Mutating a nanobody against a TfoX N-terminal domain-containing protein

The target was a TfoX N-terminal domain-containing protein from Hyphomicrobiales, possibly just one domain of it, with the sequence: MDNAAIEEMFETLGPVTIKRMFGGKGVYFEGVIFALEVDGEILLKGDDRTGPTFEAAGSRRWAYDGKGKPVKMPYWSIPEEAYDDPDEMARWVRLAYEAALRAKT

The starting binder was a nanobody of 123 residues: QVQLVESGGGMVQPGGSLRLSCAASGFTDNDYIDHWVRRAPGKGPEWVSTIFFFLGYSYYADSVKGRFTISRDNAKNTLYLQMNSLKPEDTALYYCAKGKSMSPASGGRYDYWGQGTQVTVSS

Here is the predicted structure of the unmutated complex.
Amino acid sequence: MDNAAIEEMFETLGPVTIKRMFGGKGVYFEGVIFALEVDGEILLKGDDRTGPTFEAAGSRRWAYDGKGKPVKMPYWSIPEEAYDDPDEMARWVRLAYEAALRAKT
Amino acid sequence: QVQLVESGGGMVQPGGSLRLSCAASGFTDNDYIDHWVRRAPGKGPEWVSTIFFFLGYSYYADSVKGRFTISRDNAKNTLYLQMNSLKPEDTALYYCAKGKSMSPASGGRYDYWGQGTQVTVSS
């Protein structure tokens, strides 16, 4: 996913900064990472508070898998309905940013 | 030419502690996922720990949770493994490794390896 598409997806939050990391991209707002781009897919930050909400909407929790035991990362796929509903997209993006702020403290 | 060099291994009594270091040189960037892997006598490679330094996450095999701590000093380009409450089962050759990609499709989890440092836990 190119940077312009990522910037447009998150425009309701504000101007984002995109940095390469670990063969993918990290997406920051006001210095706080809240989303990843991995293999063309956007993943949103969550935590114990919001993870169940993501999963109830059909989101998958990202797991890093190599030769060892898979590790579940605190990032979830965007619910499919949000891609067709700008208000839903804005809500999920805000939830991700709020979770990222909680992790920072 | 890139190089990873482990150090800090040795012989220690059960219950003791060691700190392993992995010095990295020759790398043009520092955007790697860092790992510790060990190879015990008569066994294949066993994953021990991983740090996603720029995301701030560290993960451990169940056999070492609560006893081992992975860390990275980015200014010194050095990875560490603090090993506490050591057991005879921890006896192994310990390697640091670096992988470039988060993507599961890549599969290339360990792009670079060190030579290893021996840890022996016995009375």
């Amino acid at each position: 996913m190119d940077n312009a598409a990522i910037e447009e997806m998150f425009e309701t939050l504000g101007p984002v900064t995109i940095k390469r990391m670990f063969g993918g991209k990290g997406v920051y707002f006001e210095g706080v990472i809240f989303a990843l781009e991995v293999d063309g897919e956007i993943l949103l930050k969550g935590d114990d508070r919001t993870g169940p909400t993501f999963e109830a909407a059909g989101s998958r929790r990202w797991a890093y898998d190599g030769k060892g035991k898979p590790v579940k990362m605190p990032y979830w796929s965007i619910p499919e309905e949000a891609y067709d509903d700008p208000d839903e997209m804005a809500r999920w993006v805000r939830l991700a940013y709020e979770a990222a702020l909680r992790a920072k403290t | 030419q890139v190089q990873l060099v482990e150090s800090g291994g040795g012989m220690v009594q059960p219950g003791g502690s060691l700190r392993l270091s992995c010095a990295a040189s020759g790398f043009t960037d520092n955007d790697y996922i860092d790992h510790w892997v060990r190879r015990a006598p008569g066994k294949g490679p066993e994953w021990v720990s991983t740090i996603f330094f720029f995301l701030g996450y560290s993960y451990y095999a169940d056999s070492v949770k609560g006893r081992f701590t992975i860390s990275r000093d980015n200014a010194k380009n050095t990875l560490y493994l603090q090993m506490n409450s050591l057991k005879p089962e921890d006896t192994a050759l310990y390697y640091c490794a670096k992988g470039k990609s988060m993507s599961p499709a890549s599969g290339g989890r360990y792009d670079y390896w060190g030579q290893g440092t021996q840890v022996t836990v016995s009375s």

Residues are numbered sequentially along each chain, not by an antibody scheme. Nothing here was measured: all structures and outcomes are computed predictions.

The site lay mostly on two target loops, one bearing Met21 and Phe22, the other running from Trp62 through Tyr64 to Tyr75. In the starting design, binder Ile33 and Phe52 each lay against both target Phe22 and Tyr64. Binder Met102 packed among target Phe22, Gly24, Val38 and Trp62, and binder Asp62 formed a salt bridge with target Lys69. Each round mutated the best design so far, called the parent.

Round 1 put arginine in place of Gly99, in the binder's CDR3. For this variant, binding was predicted to improve. Glycine had made no lasting contact, whereas arginine lay against target Tyr64 and hydrogen bonded to it. Binder His35 gained a hydrogen bond to the same tyrosine. A long side chain with a polar tip can meet both the ring and the polar groups of a tyrosine, which plausibly explains the gain. The variant became the parent.

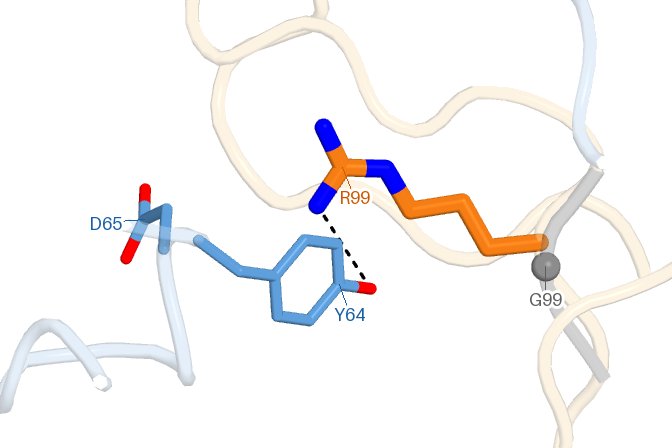
Arginine in place of binder Gly99, with the old residue in gray, the new side chain in orange, and target Tyr64 and Asp65 in blue. These views use one predicted model apiece and draw its polar contacts as dashes; the discussion ignores those that don't recur across predictions.

Round 2 put valine in place of Ile33, in the binder's CDR1. Relative to the parent, this was predicted to be detrimental to binding. Isoleucine had spanned target Phe22 and Tyr64, but valine, one carbon smaller, reached only Phe22. Nearby, binder Asp31 traded its packing against target Met21 for a salt bridge with Arg20. The shorter reach was the likely cost, and Ile33 stayed.

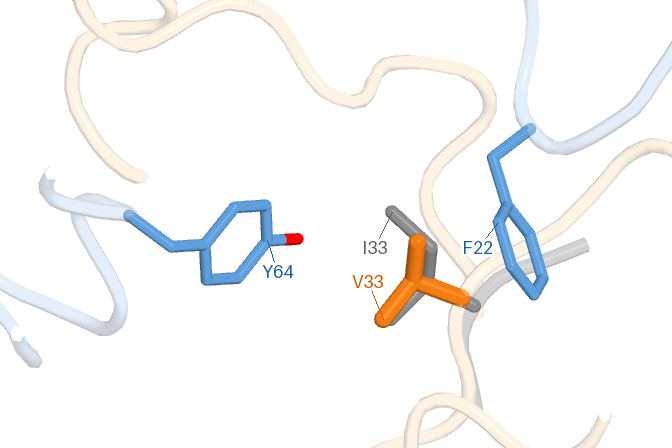
Valine in place of binder Ile33, with target Phe22 and Tyr64.

Round 3 put glutamine in place of Phe54, in CDR2. The variant's predicted affinity increased. Both side chains rested against target Met21 and Phe22, so that contact did not need an aromatic ring. Elsewhere, binder framework residue Trp47 came against target Val71, while binder Leu55 left target Leu36. These shifts do not clearly explain the gain. Gln54 was carried forward.

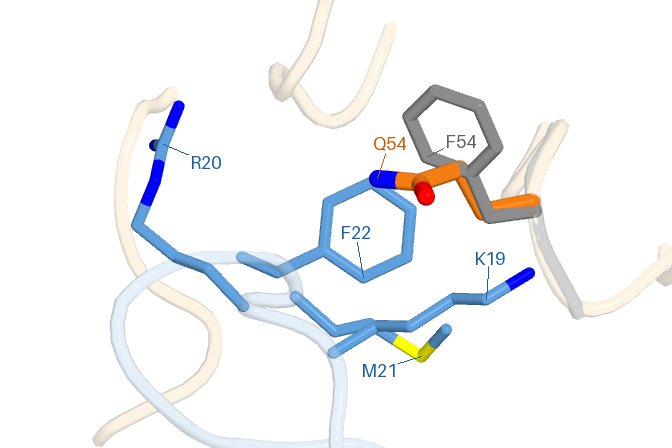
Glutamine in place of binder Phe54, with target Lys19, Arg20, Met21 and Phe22.

Round 4 put tryptophan in place of Tyr57, in CDR2, and yielded what was modelled as a looser binder. Tyrosine had covered target Met73, Pro74 and Tyr75, and tryptophan lost the proline. The larger ring system may have fitted this stretch of loop less well. The parent was kept.

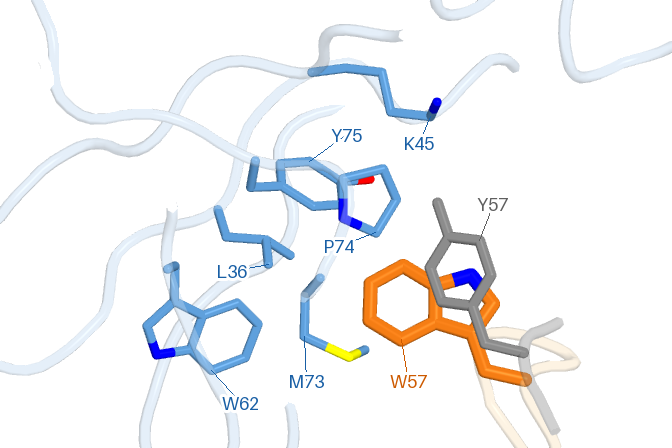
Tryptophan in place of binder Tyr57, with target residues including Met73, Pro74 and Tyr75.

Round 5 put lysine in place of Arg99 and aspartate in place of Tyr110, both in CDR3. Carrying these, the binder was expected to bind worse than the parent. There, Arg99 lay along target Tyr64 and hydrogen bonded to the backbone of Asp65, but lysine only grazed them. Asp110 gave up the tyrosine's packing against target Lys67 and formed no stable pair with it, despite the opposite charge. New contacts from binder His35 to target Tyr64 and binder Trp47 to target Gly68 evidently did not compensate. Either mutation could have been responsible, and neither was kept.

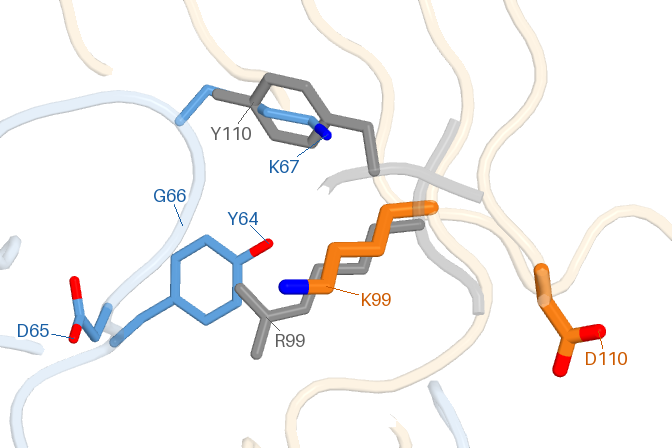
Lysine in place of binder Arg99 and aspartate in place of Tyr110, with target Tyr64 through Lys67.

Round 6 put isoleucine in place of Asp31, in CDR1. By prediction, this variant should bind less tightly than the parent. Aspartate had touched target Arg20, Met21 and Phe22, with a salt bridge to Arg20 and a hydrogen bond to the Phe22 backbone. Isoleucine bonded to that backbone through its own main chain, but lost the salt bridge and the packing against Phe22. Binder Trp47 also left target Val71, while binder Leu55 regained target Leu36. A small acid seemed to suit this spot better than a hydrocarbon, and Asp31 stayed.

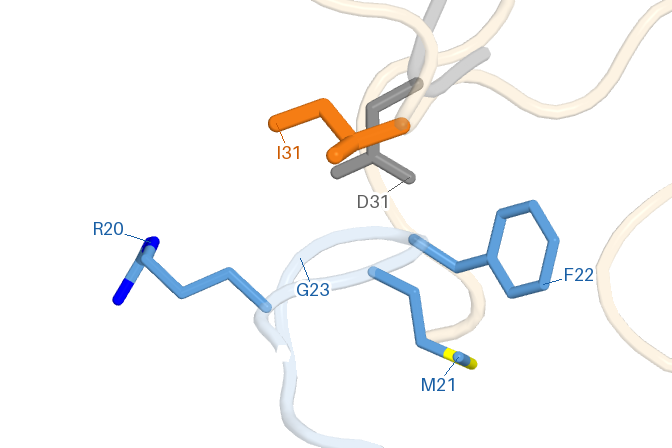
Isoleucine in place of binder Asp31, with target Arg20, Met21, Phe22 and Gly23.

Round 7 put glutamine in place of binder Ile33. For this variant, predicted binding deteriorated sharply. The complex could not be modelled reliably, so there were no new contacts to read. Isoleucine had lain against target Phe22 and Tyr64, and a polar amide would presumably be costly to bury between those rings. The mutation was dropped.

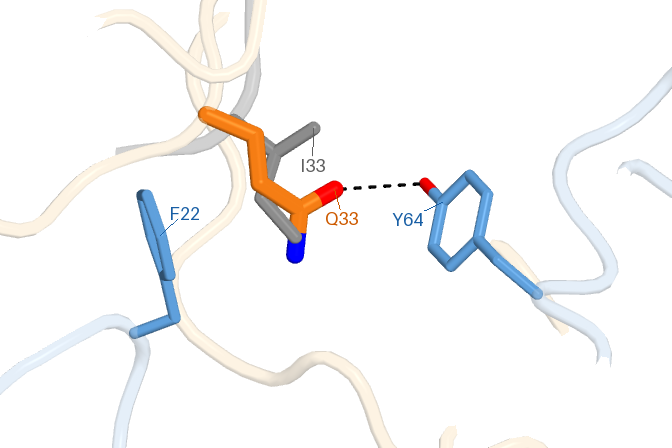
Glutamine in place of binder Ile33, with target Phe22 and Tyr64.

Round 8 put tyrosine in place of binder Asp31, a change computed to be strongly detrimental to binding. As with isoleucine, the salt bridge to target Arg20 and the packing against Phe22 disappeared, a main-chain hydrogen bond to Phe22 was present, and binder Trp47 and Leu55 shifted in the same way. The contacts do not explain why tyrosine fared worse than isoleucine, although its bulk may have mattered. The parent stood.

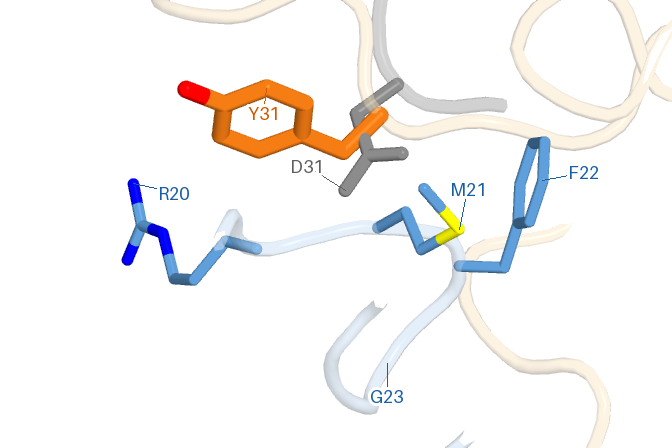
Tyrosine in place of binder Asp31, with target Arg20 through Gly23.

Round 9 put lysine in place of Leu55, in CDR2, and phenylalanine in place of Tyr110, in CDR3. Predicted affinity decreased greatly, and no trustworthy bound arrangement emerged. In the parent, Leu55 had met target Met21 and Phe22, and Tyr110 had met target Lys67. Placing a charge against nonpolar side chains seems more disruptive than removing a hydroxyl, but the two mutations were not tested apart. Both were discarded.

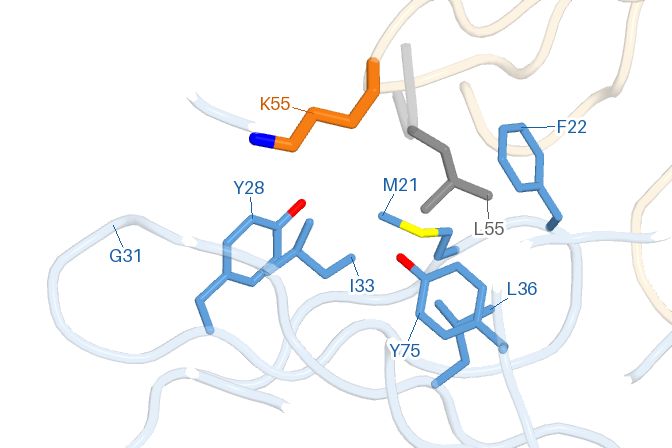
Lysine in place of binder Leu55, laid onto the earlier design's pose, with target residues including Met21, Phe22 and Leu36.

Round 10 put glutamine in place of Asp31 and valine in place of His35, both in CDR1. Together they yielded a much looser binder in the prediction. Gln31 made a main-chain hydrogen bond to target Phe22 but lacked the packing there and the salt bridge to Arg20. Valine could not replace the histidine's hydrogen bond to target Tyr64, and binder Trp47 lost target Val71. Losses on both loops may have added up, and the parent was retained.

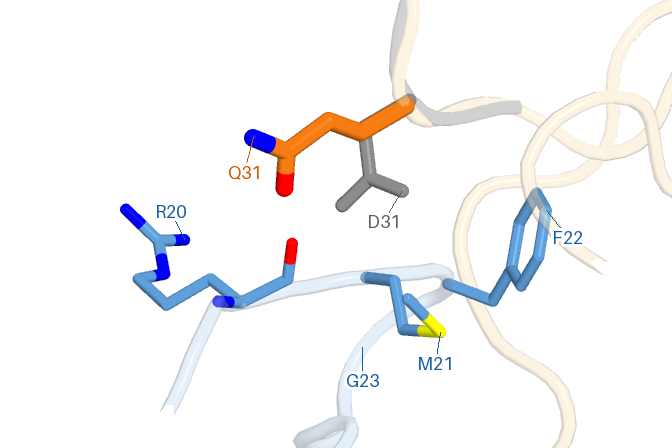
Glutamine in place of binder Asp31, with target Arg20, Met21, Phe22 and Gly23.

Round 11 put isoleucine in place of Thr50 and alanine in place of Tyr57, both in CDR2. With this pair, the binder was predicted to bind better than the parent. Threonine had only brushed target Tyr64, while the larger, nonpolar isoleucine packed against it. Alanine gave up the tyrosine's contacts with target Met73, Pro74 and Tyr75. Meanwhile, binder Trp47 gained contact with target Gly66 and a hydrogen bond to the backbone of Lys69. A closer fit along this part of the loop may have outweighed the lost ring, though neither mutation can be credited alone. Both entered the new parent.

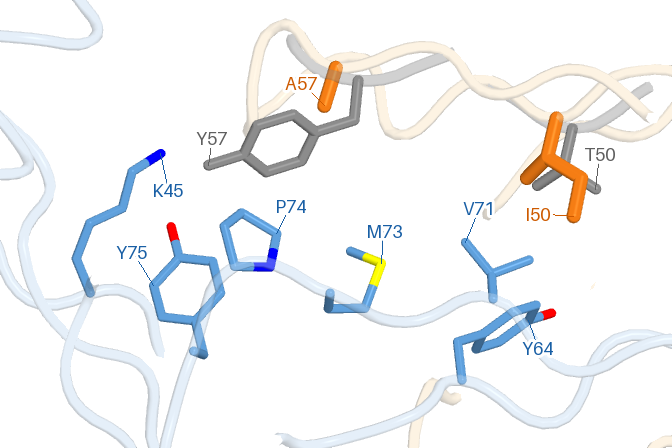
Alanine in place of binder Tyr57 and isoleucine in place of Thr50, with target residues including Tyr64, Met73, Pro74 and Tyr75.

Round 12 put tryptophan in place of both Arg99 and Lys100, in CDR3. The variant was expected to bind less tightly than the parent. Trp99 lay against target Gly66 and Lys67, abandoning the arginine's hold on Tyr64 and the Asp65 backbone. Trp100 settled against target Gly23, which lysine had scarcely reached in this parent. Binder Asp31 lost its packing against target Phe22, as did binder Met102 against target Tyr64. The new contacts were apparently a poor exchange, and neither mutation was kept.

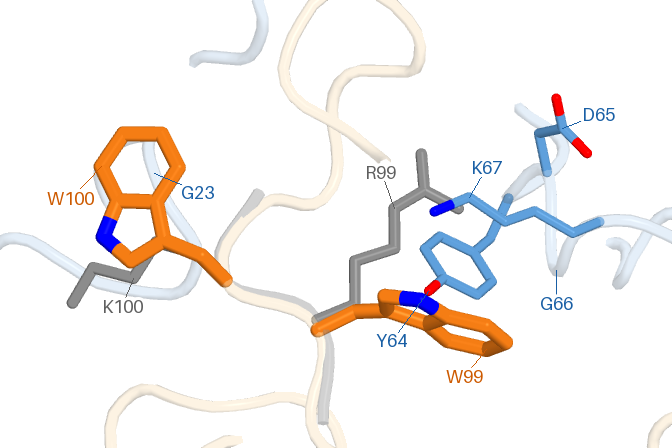
Tryptophan in place of binder Arg99 and Lys100, with target Gly23 and Tyr64 through Lys67.

Round 13 put arginine in place of Asp31 and tryptophan in place of Ile33, in the binder's CDR1. Binding was predicted to deteriorate severely, and the variant could not be placed on the target with confidence. Between them, the parent's residues had touched target Met21, Phe22 and Tyr64. Two much larger side chains, one with reversed charge, may not have fitted there. The parent was unchanged.

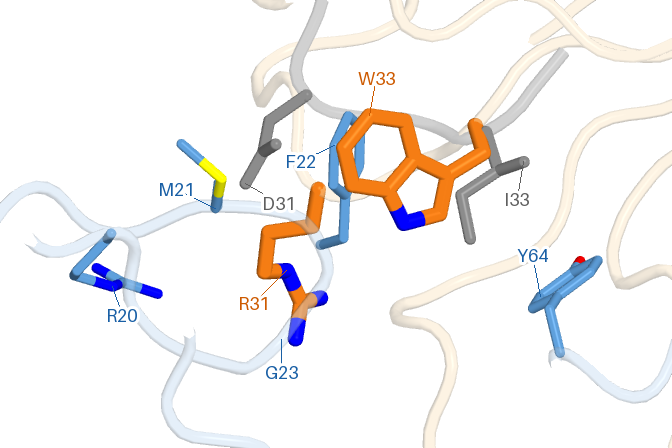
Arginine in place of binder Asp31 and tryptophan in place of Ile33, laid onto the earlier design's pose, with target Arg20 through Gly23 and Tyr64.

Round 14 put arginine in place of Ala105, in CDR3. This was computed to be about neutral for binding. Alanine had hardly reached target Asp39, while arginine lay against it and formed a salt bridge. Such a pair may only repay the cost of shedding water and ordering a flexible side chain. Ala105 stayed.

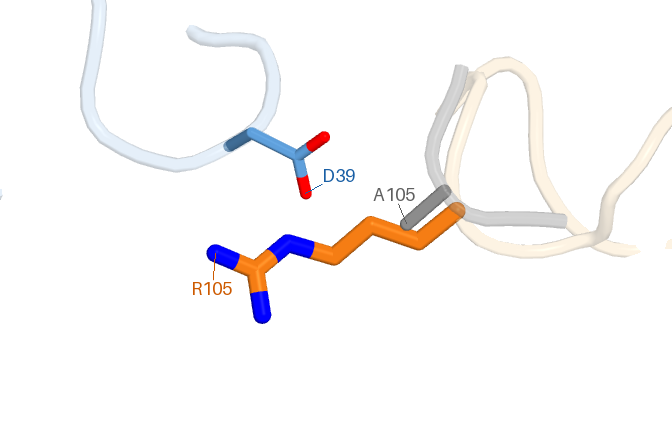
Arginine in place of binder Ala105, with target Asp39.

Round 15 put glutamine in place of binder Asp31 and phenylalanine in place of binder Leu55. Predicted affinity fell steeply, with no dependable model of the complex. Both original residues had rested against target Met21 and Phe22, so enlarging them together may have crowded that loop. Their separate effects were unknown, and both mutations were dropped.

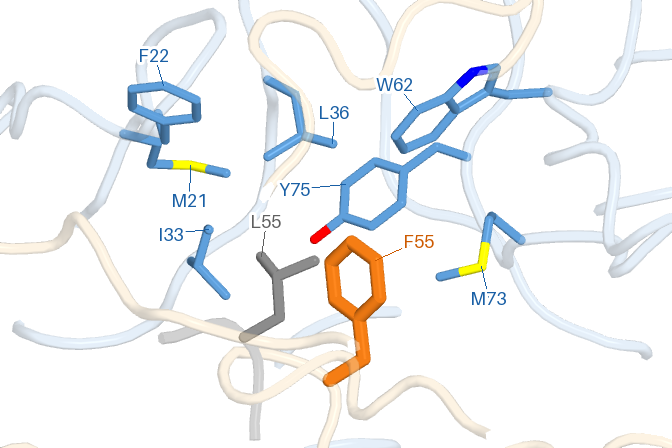
Phenylalanine in place of binder Leu55, with target residues including Met21, Phe22 and Leu36.

Round 16 put leucine in place of Tyr59, in CDR2, yielding a binder predicted to be looser than the parent. Leucine still touched target Val71 and Met73, but binder Asp62 lost its salt bridge with target Lys69. The tyrosine may have helped position the neighboring framework, and it was retained.

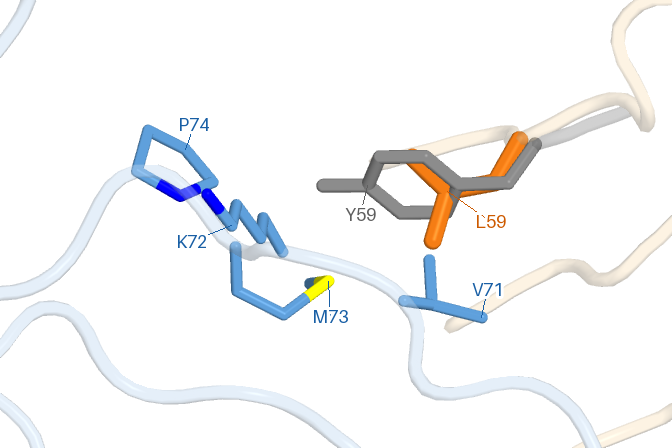
Leucine in place of binder Tyr59, with target Val71, Lys72, Met73 and Pro74.

The best design was the one from round 11, carrying Ile50, Gln54, Ala57 and Arg99. It was predicted to bind far better than the start, with a confidently modelled interface. Its sequence was: QVQLVESGGGMVQPGGSLRLSCAASGFTDNDYIDHWVRRAPGKGPEWVSIIFFQLGASYYADSVKGRFTISRDNAKNTLYLQMNSLKPEDTALYYCAKRKSMSPASGGRYDYWGQGTQVTVSS

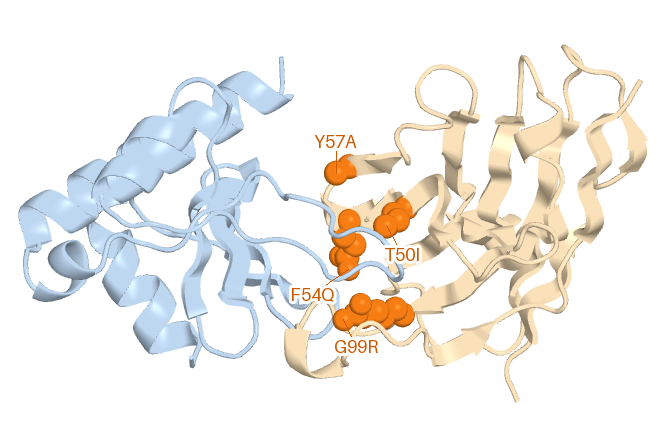
The whole final complex, with the target in pale blue, the binder in pale orange, and side chains that differ from the start as orange spheres.

The predictions favored a binder that surrounded target Phe22 and Tyr64. Binder Ile33, Phe52 and Met102 supplied nonpolar packing against both, although only Ile33 was varied. Around target Tyr64, the preferred combination was an aliphatic side chain at binder position 50, a hydrogen-bonding histidine at 35, and an arginine at 99 that also reached the target backbone. Beside target Met21 and Phe22, it was a small acid at binder position 31, glutamine over phenylalanine at 54, and a medium-sized nonpolar leucine at 55. Binder Trp47, Tyr59, Asp62 and Tyr110 held the longer target loop through aromatic packing and a salt bridge.

Alanine sufficed at binder position 57, at least alongside Ile50, and an added salt bridge to target Asp39 brought no clear benefit. The predictions argued against shortening binder Ile33 or making it polar, replacing Asp31 with larger uncharged residues, enlarging the ring at 57, or exchanging the ring at 59 for leucine. Paired mutations also cast doubt on added charge or bulk at 55 and on giving up the hydrogen bonds to target Tyr64.